Stepwise changes to a minibinder for a phage tail assembly protein

The target is a phage tail assembly protein from Gammaproteobacteria.

Target sequence: MSQSDCYTLKHPYTTAAGQKLHTLTLYRLKVKDIRAARSVSKDPAEWDEPLIAAMTGLVPEDLSDMDLQDYRALQERFQQAYGMDGQAGDAV

Starting binder sequence: KQEEEEEESDEDDLEELKEIIEEMDKTIEEMKKEIAAAEKALEEAGGGDSDAEELKWLLEALKAKLNMLENIQEILEAEYEKAAKKIKKS

Backbone model:
Amino acid sequence: MSQSDCYTLKHPYTTAAGQKLHTLTLYRLKVKDIRAARSVSKDPAEWDEPLIAAMTGLVPEDLSDMDLQDYRALQERFQQAYGMDGQAGDAV
Amino acid sequence: KQEEEEEESDEDDLEELKEIIEEMDKTIEEMKKEIAAAEKALEEAGGGDSDAEELKWLLEALKAKLNMLENIQEILEAEYEKAAKKIKKS
């Protein structure tokens, strides 16, 4: 599998399971990933963690020790991938 | 005959997407209210001390969550329209 999309943590850390994290491969999310987040919690306000975990190939528990600046950067990468491209609504 | 089962399953998927979108609408509106309340609390804290700085970071975290939910909802709405068109093509 080619490694075409990655994020390098500014604050590398080791998960509770003992995995050292430095560079994360970013995976494309599918509708099934949204359904999986919903199965974990019926409150959409809680879906950010399972979706960020799915995007990075981690489990939500792995995110507990991540630096908040890195988490925010991953949320920005999510918005870049799945937000409005080219402001389609503004294109007239 | 097998086609009838597929059509029924497609309509179940469509209804599930609609339910998810409606749940998100409610949560998005609630999060907007939380953000407004947090902005008011930040204003009352007077700004510039360490407690105000922490509240500012929490406020930005809430806004980032809201943006993700709005993006997810747009994805699901597009998927709903796609699934609805597929059912009508028969």

All structures and binding effects described here are computed, not measured.

1. Q: What is the binding consequence of valine in place of the binder's Ile20 and lysine in place of Leu69? A: Greatly reduced binding is predicted, and the parent sequence stays. Ile20, in the first helix, rests against the target's Arg38 and Trp47, and Leu69, in the second, against its Pro44. The variant has no reliable placement, so its contacts are unknown. A shorter side chain and a charge at a nonpolar contact could each be responsible.

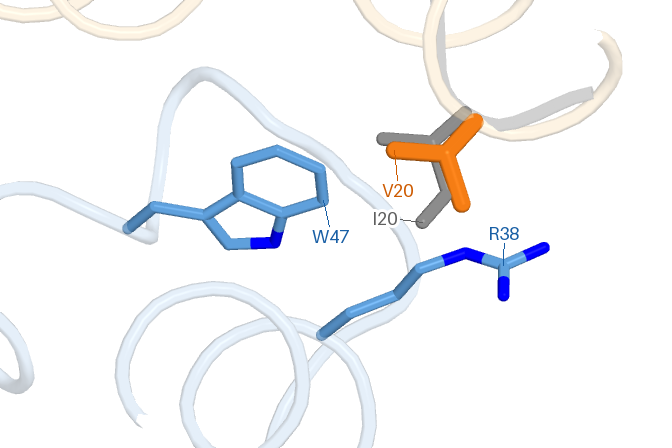
Valine in place of Ile20, laid onto the earlier design's pose near the target's Arg38 and Trp47, with the old side chain gray, the new one orange and target residues blue. Each close-up shows one of several predicted models, with close polar atoms joined by dashes; the text goes by what most predictions agree on, which may be fewer bonds.

2. Q: With histidine in place of Asn71 and asparagine in place of Leu76, how well does this binder bind? A: Probably far less well, so both are dropped. In the parent sequence, Asn71 meets the target's Tyr82 and Gly83, and Leu76 covers its Ile34. The variant's position is uncertain, but polar asparagine would plausibly be a poor partner for that isoleucine.

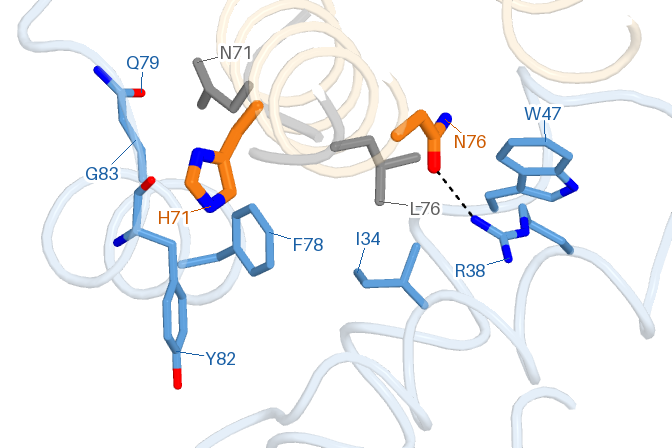
Histidine in place of Asn71 and asparagine in place of Leu76, with target residues including Ile34, Tyr82 and Gly83.

3. Q: Would you expect alanine in place of Glu19, arginine in place of Glu60, valine in place of Ile72 and lysine in place of Glu74 to loosen the binder's hold? A: Yes, the predicted hold loosens, and none is kept. Glu60's salt bridge with the target's Arg72 becomes a meeting of like charges, a plausible cost. Val72 keeps the target's Ile34 but misses Leu51 and Phe78. Binder positions 19 and 74 lose faint contacts, and the binder's Asn67 leaves the target's Gln79.

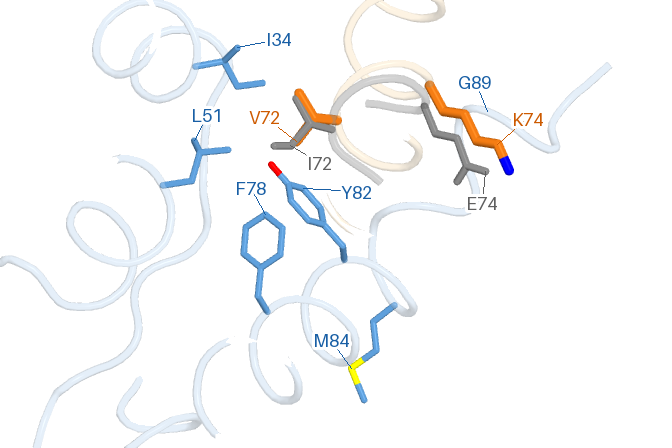
Valine in place of Ile72 and lysine in place of Glu74, with target residues including Ile34, Leu51, Phe78 and Met84.

4. Q: Is the variant with tyrosine in place of Glu60 and arginine in place of Leu76 predicted to be the better binder? A: No, it is predicted to be far worse and is set aside. No dependable complex emerges. Tyrosine cannot keep the salt bridge to the target's Arg72, and arginine would bring charge to its hydrophobic Ile34. Both poor results involving Leu76 hint that this site dislikes polar groups.

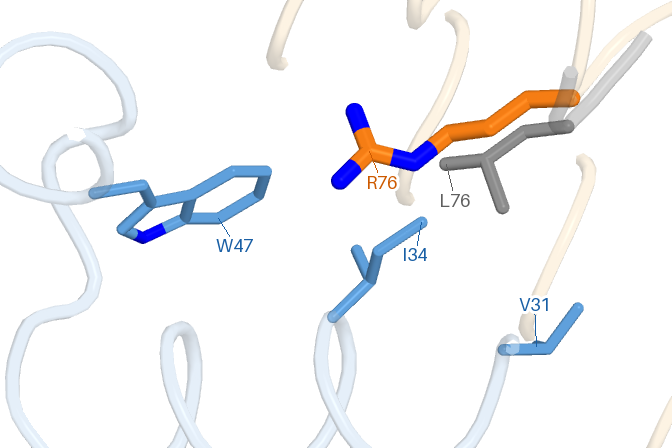
Arginine in place of Leu76, laid onto the earlier design's pose near the target's Val31, Ile34 and Trp47.

5. Q: With isoleucine in place of both Met24 and Asn71, is the binder expected to keep, gain or lose binding? A: It is likely to gain, and this becomes the parent sequence. Ile71 retains the target's Tyr82 and Gly83 and adds Phe78 and Gln79. Ile24 keeps the target's Trp47, though here it lacks methionine's contact with Pro44. A hydrocarbon side chain against aromatic rings at position 71 is an attractive explanation, but neither mutation is tested alone.

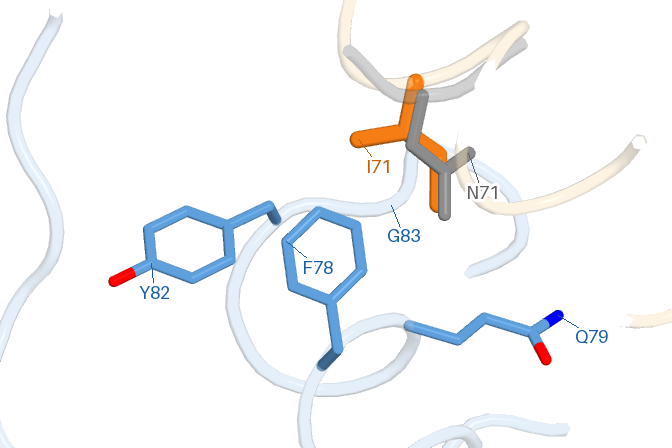
Isoleucine in place of Asn71, with the target's Phe78, Gln79, Tyr82 and Gly83.

6. Q: How would you summarise the effect of isoleucine in place of Glu23 and alanine in place of Ile72? A: Predicted binding is essentially unaltered, and the parent sequence stands. Position 23 trades a salt bridge with the target's Arg38 for contact with Pro44. Ala72 reaches Ile34 but not Leu51 or Phe78, while the binder's Ile20 and Ile75 pick up the target's Arg35 and Ile34, respectively. Gains may offset losses, which cautions against blaming step 3 on the smaller residue at 72.

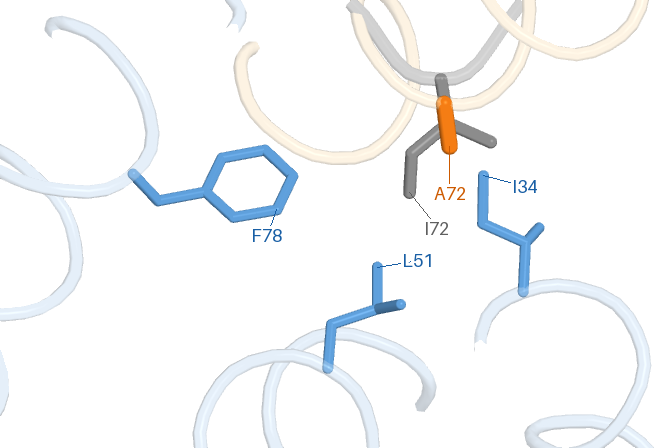
Alanine in place of Ile72, with the target's Ile34, Leu51 and Phe78.

7. Q: After placing tryptophan in place of Glu60 and leucine in place of Ile72, how well does this binder bind? A: Probably about as well as before, and neither is adopted. Trp60 lies against the target's Arg72, perhaps making up for the salt bridge, since aromatic rings associate well with arginine. Leu72 keeps the target's Ile34 and Leu51 but loses Phe78. The binder's Met31 and Met68 also lose the target's Ala45 and Gln75, respectively. This tolerance of an aromatic at 60 points toward Arg76 as the trouble in step 4.

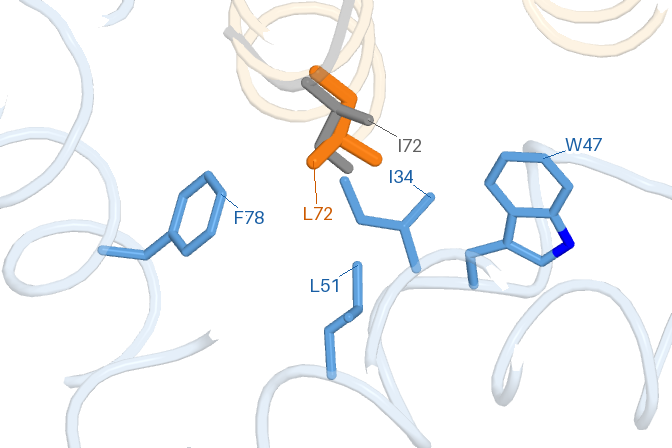
Leucine in place of Ile72, with the target's Ile34, Trp47, Leu51 and Phe78.

8. Q: Would isoleucine in place of Met68 and methionine in place of Ile71 loosen the hold on the target? A: Yes, it loosens in the prediction, so the parent sequence remains. Met71 meets the same target residues as Ile71. Ile68 keeps the target's Asp48, Gln75 and Phe78 but no longer reaches Ile52. Methionine's longer, flexible chain may fit position 68 better, although a cost at 71 cannot be excluded.

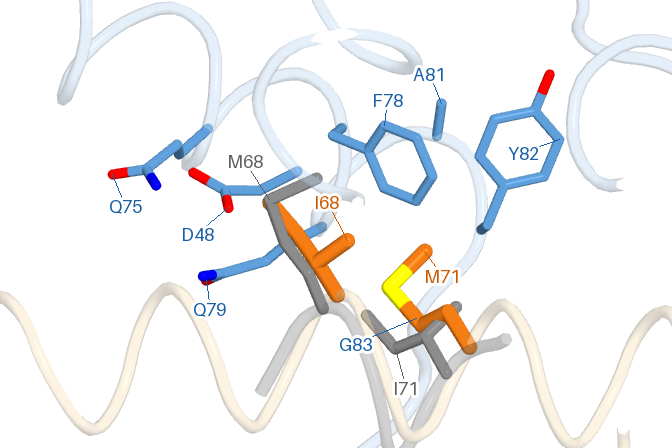
Isoleucine in place of Met68 and methionine in place of Ile71, with target residues including Asp48, Gln75, Phe78 and Tyr82.

9. Q: Do asparagine in place of Ala78 and valine in place of Ala83 make a better predicted binder? A: Yes, it is predicted better, and both pass into the parent sequence. These positions lie late in the binder's second helix, and neither touches the target consistently before or after. The contacts do not explain the gain.

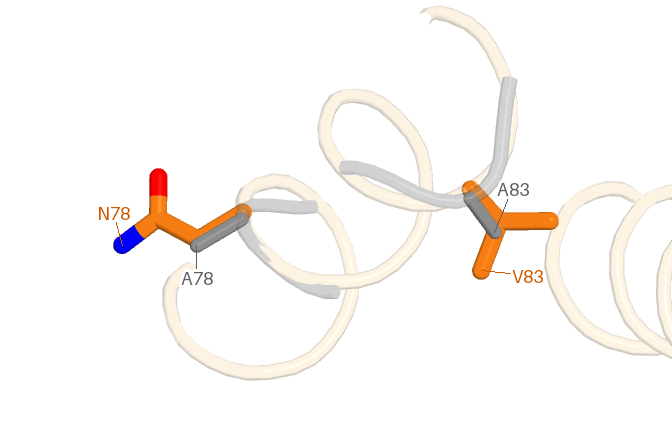
Asparagine in place of Ala78 and valine in place of Ala83, with no target residue close enough to be drawn.

10. Q: Is binding kept, gained or lost with tyrosine in place of both Ile20 and Thr27, glutamine in place of Ala64 and alanine in place of Lys65? A: A large loss is likely, and all are discarded. The variant cannot be placed with confidence. Larger residues might crowd Ile20's site at the target's Arg38 and Trp47, Thr27's at Pro44 and Ala45, or Ala64's near Arg72 and Gln75. Alanine also cannot make Lys65's salt bridge to the target's Asp48 or its hydrogen bond to the Ala45 backbone.

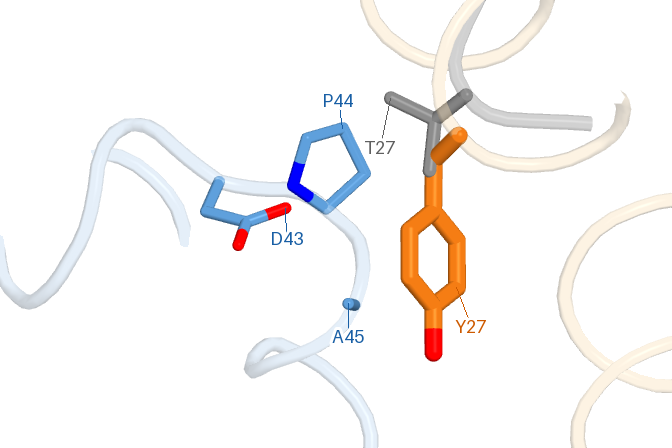
Tyrosine in place of Thr27, with the target's Asp43, Pro44 and Ala45.

11. Q: What follows for binding from arginine in place of Ile24 and phenylalanine in place of Leu76? A: Predicted binding is sharply reduced, and the parent sequence is retained. In its current model, Ile24 sits against the target's Pro44 and Trp47, and Leu76 against Ile34. The variant yields no trustworthy arrangement. Charge at 24 or a rigid ring at 76 could disrupt this nonpolar patch, so hydrophobicity alone may not suffice at 76.

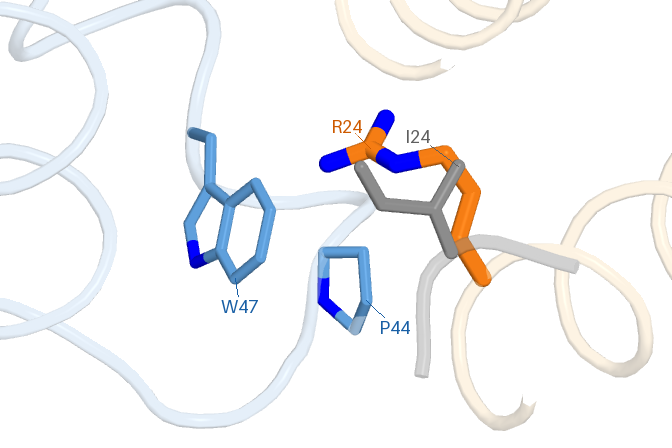
Arginine in place of Ile24, with the target's Pro44 and Trp47.

12. Q: How well does the binder bind with methionine in place of both Ile20 and Ile75? A: Probably about as well as before, so neither is carried forward. Met20 keeps the target's Arg38 and exchanges Trp47 for Ile34 and Arg35. Met75 firms up marginal contacts with the target's Ile34 and Tyr82. The binder's Glu16 gains a salt bridge to Arg38, and its Ile72 reaches Trp47. Flexible chains seem to be accommodated, but added contacts need not improve the prediction.

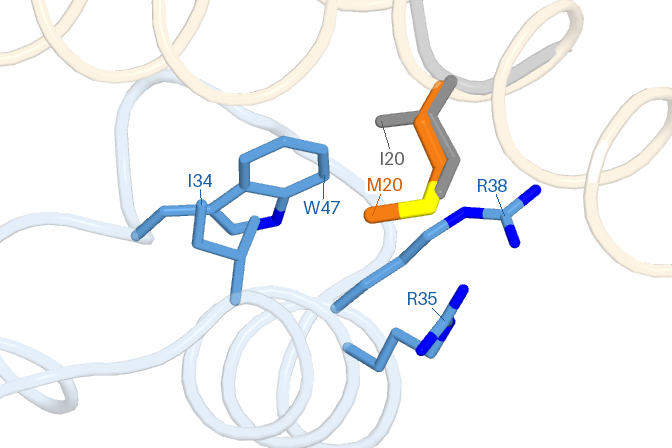
Methionine in place of Ile20, with the target's Ile34, Arg35, Arg38 and Trp47.

13. Q: Should glutamate in place of Asp13, proline in place of Glu16, glutamine in place of Glu23 and aspartate in place of Glu60 loosen the hold? A: Yes, a looser hold is predicted, and the set is dropped. Pro16 loses the salt bridge to the target's Arg35 and may disturb the helix, while position 13 loses its faint contact there. Gln23 exchanges a salt bridge for a hydrogen bond to the target's Arg38, also bonding to the Lys42 backbone and touching Pro44. Asp60 only grazes the target's Arg72, and the binder's Glu74 leaves Met84. Weakened charge pairing is a plausible common cause.

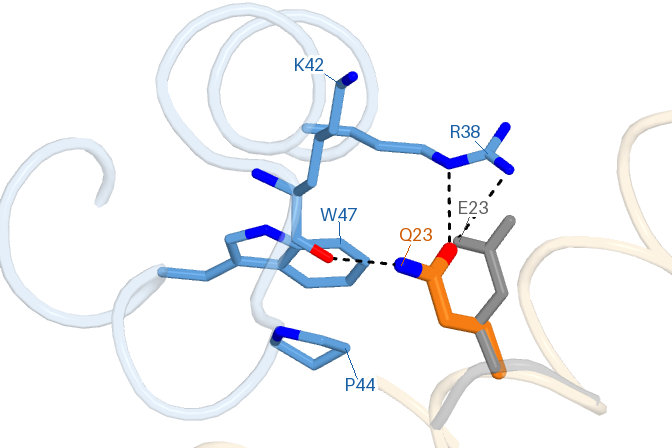
Glutamine in place of Glu23, with the target's Arg38, Lys42, Pro44 and Trp47.

14. Q: Is the binder predicted to be better with aspartate in place of Glu60 and alanine in place of Lys65? A: No, it is predicted worse, and the parent sequence holds. The shorter Asp60 again fails to form a salt bridge with the target's Arg72. Ala65 gives up lysine's links to the target's Asp48 and Ala45 backbone and merely brushes Gln75. Both sites may need reach, though their costs cannot be separated.

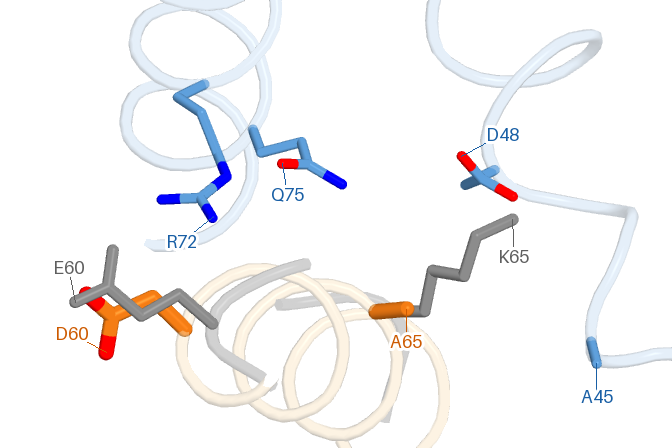
Alanine in place of Lys65 and aspartate in place of Glu60, with the target's Ala45, Asp48, Arg72 and Gln75.

15. Q: With leucine in place of both Ile20 and Met31, should we expect binding to be kept, gained or lost? A: Some is likely to be lost, so neither stays. Leu20 keeps the target's Arg38 but loses Trp47, without the new partners that methionine finds in step 12. Leu31 lets go of the target's Ala45. Shape probably matters, since both mutations preserve hydrophobic character.

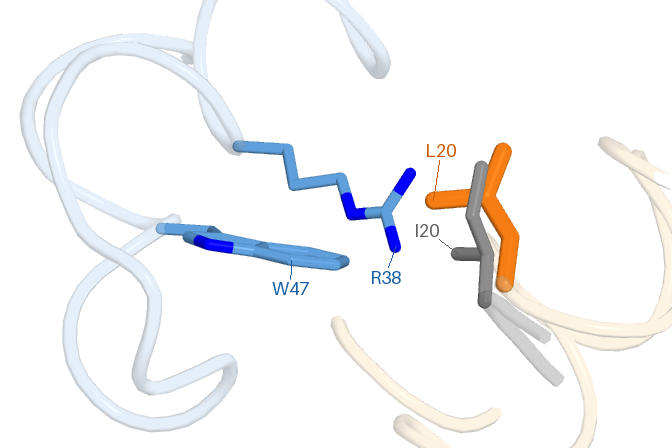
Leucine in place of Ile20, with the target's Arg38 and Trp47.

16. Q: What is the binding consequence of proline in place of Glu4, glutamate in place of Asp13, and arginine in place of both Glu30 and Glu39? A: Enhanced binding is predicted, and all enter the parent sequence. The longer Glu13 turns a glancing contact with the target's Arg35 into a salt bridge. Arg30 pairs with the target's Asp43, where glutamate had no lasting contact. The binder's Pro4, in a loop, and Arg39 stay clear of the target. The new charge pairs may explain the gain, although Glu13 forms no such bridge alongside Pro16 in step 13.

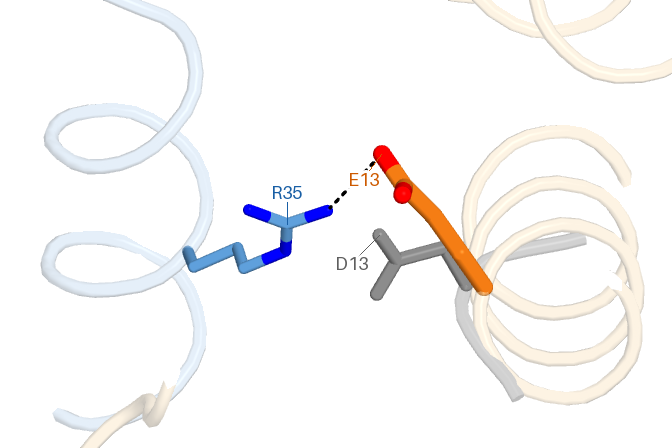
Glutamate in place of Asp13, with the target's Arg35.

17. Q: With glutamine in place of Glu23 and isoleucine in place of Leu69, how well does this binder bind? A: Probably less well, and the parent sequence is kept. Gln23 again swaps the salt bridge to the target's Arg38 for hydrogen bonds to Arg38 and the Lys42 backbone, plus contact with Pro44. Ile69 still meets Pro44. The binder's Glu19 now pairs with Arg38, and its Asn67 hydrogen-bonds to the target's Gln79. The contacts leave the decline unclear, especially as step 6 tolerates losing Glu23's charge.

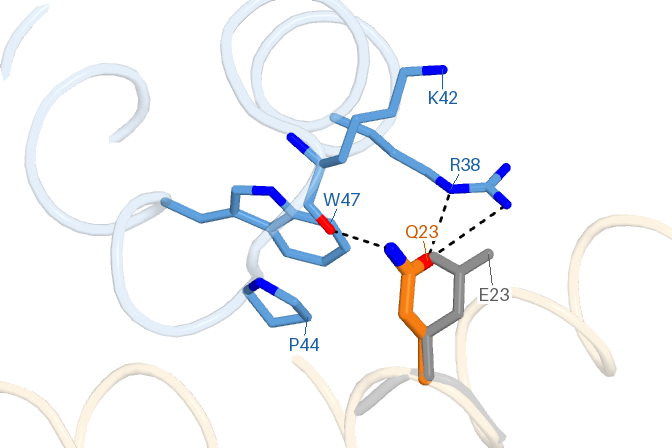
Glutamine in place of Glu23, with the target's Arg38, Lys42, Pro44 and Trp47.

The best design comes from step 16 and also carries the mutations of steps 5 and 9. It is predicted to bind far better than the start, with a confidently modelled interface.

Final binder sequence: KQEPEEEESDEDELEELKEIIEEIDKTIERMKKEIAAARKALEEAGGGDSDAEELKWLLEALKAKLNMLEIIQEILENEYEKVAKKIKKS

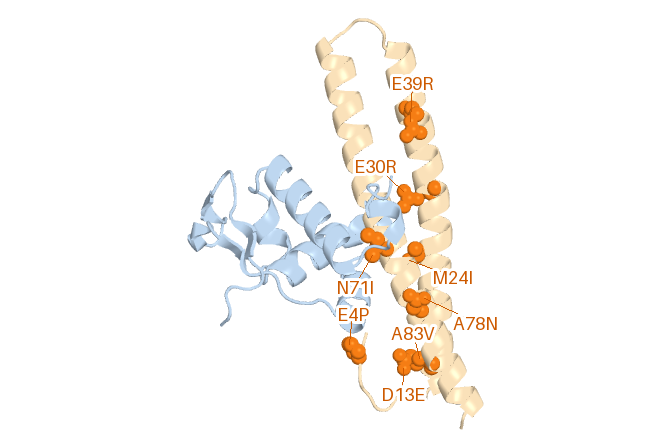
The whole final complex, with the target pale blue, the binder pale orange and side chains that differ from the start as orange spheres.

What does this target want? The predictions favor a well-fitted nonpolar center. The binder's Ile20, Ile24, Thr27, Met31 and Leu69 cover the target surface around Pro44, Ala45 and Trp47. Its Met68, Ile71, Ile72 and Leu76 cover Ile34, Leu51, Ile52, Phe78 and Tyr82. A long, flexible chain appears to suit position 68, an aliphatic one 71 and leucine 76, while 72 allows some variation.

Around that center, the predictions favor long, complementary charges: binder glutamates at 13 and 16 for the target's Arg35 and at 23 for Arg38, arginine at 30 for Asp43, and lysine at 65 for Asp48 and the Ala45 backbone. They disfavor variants with charge at binder positions 24, 69 or 76, bulky rings at 20, 27 or 76, arginine or aspartate at 60, or alanine at 65. Since every step combines mutations, these preferences remain inferences about individual positions.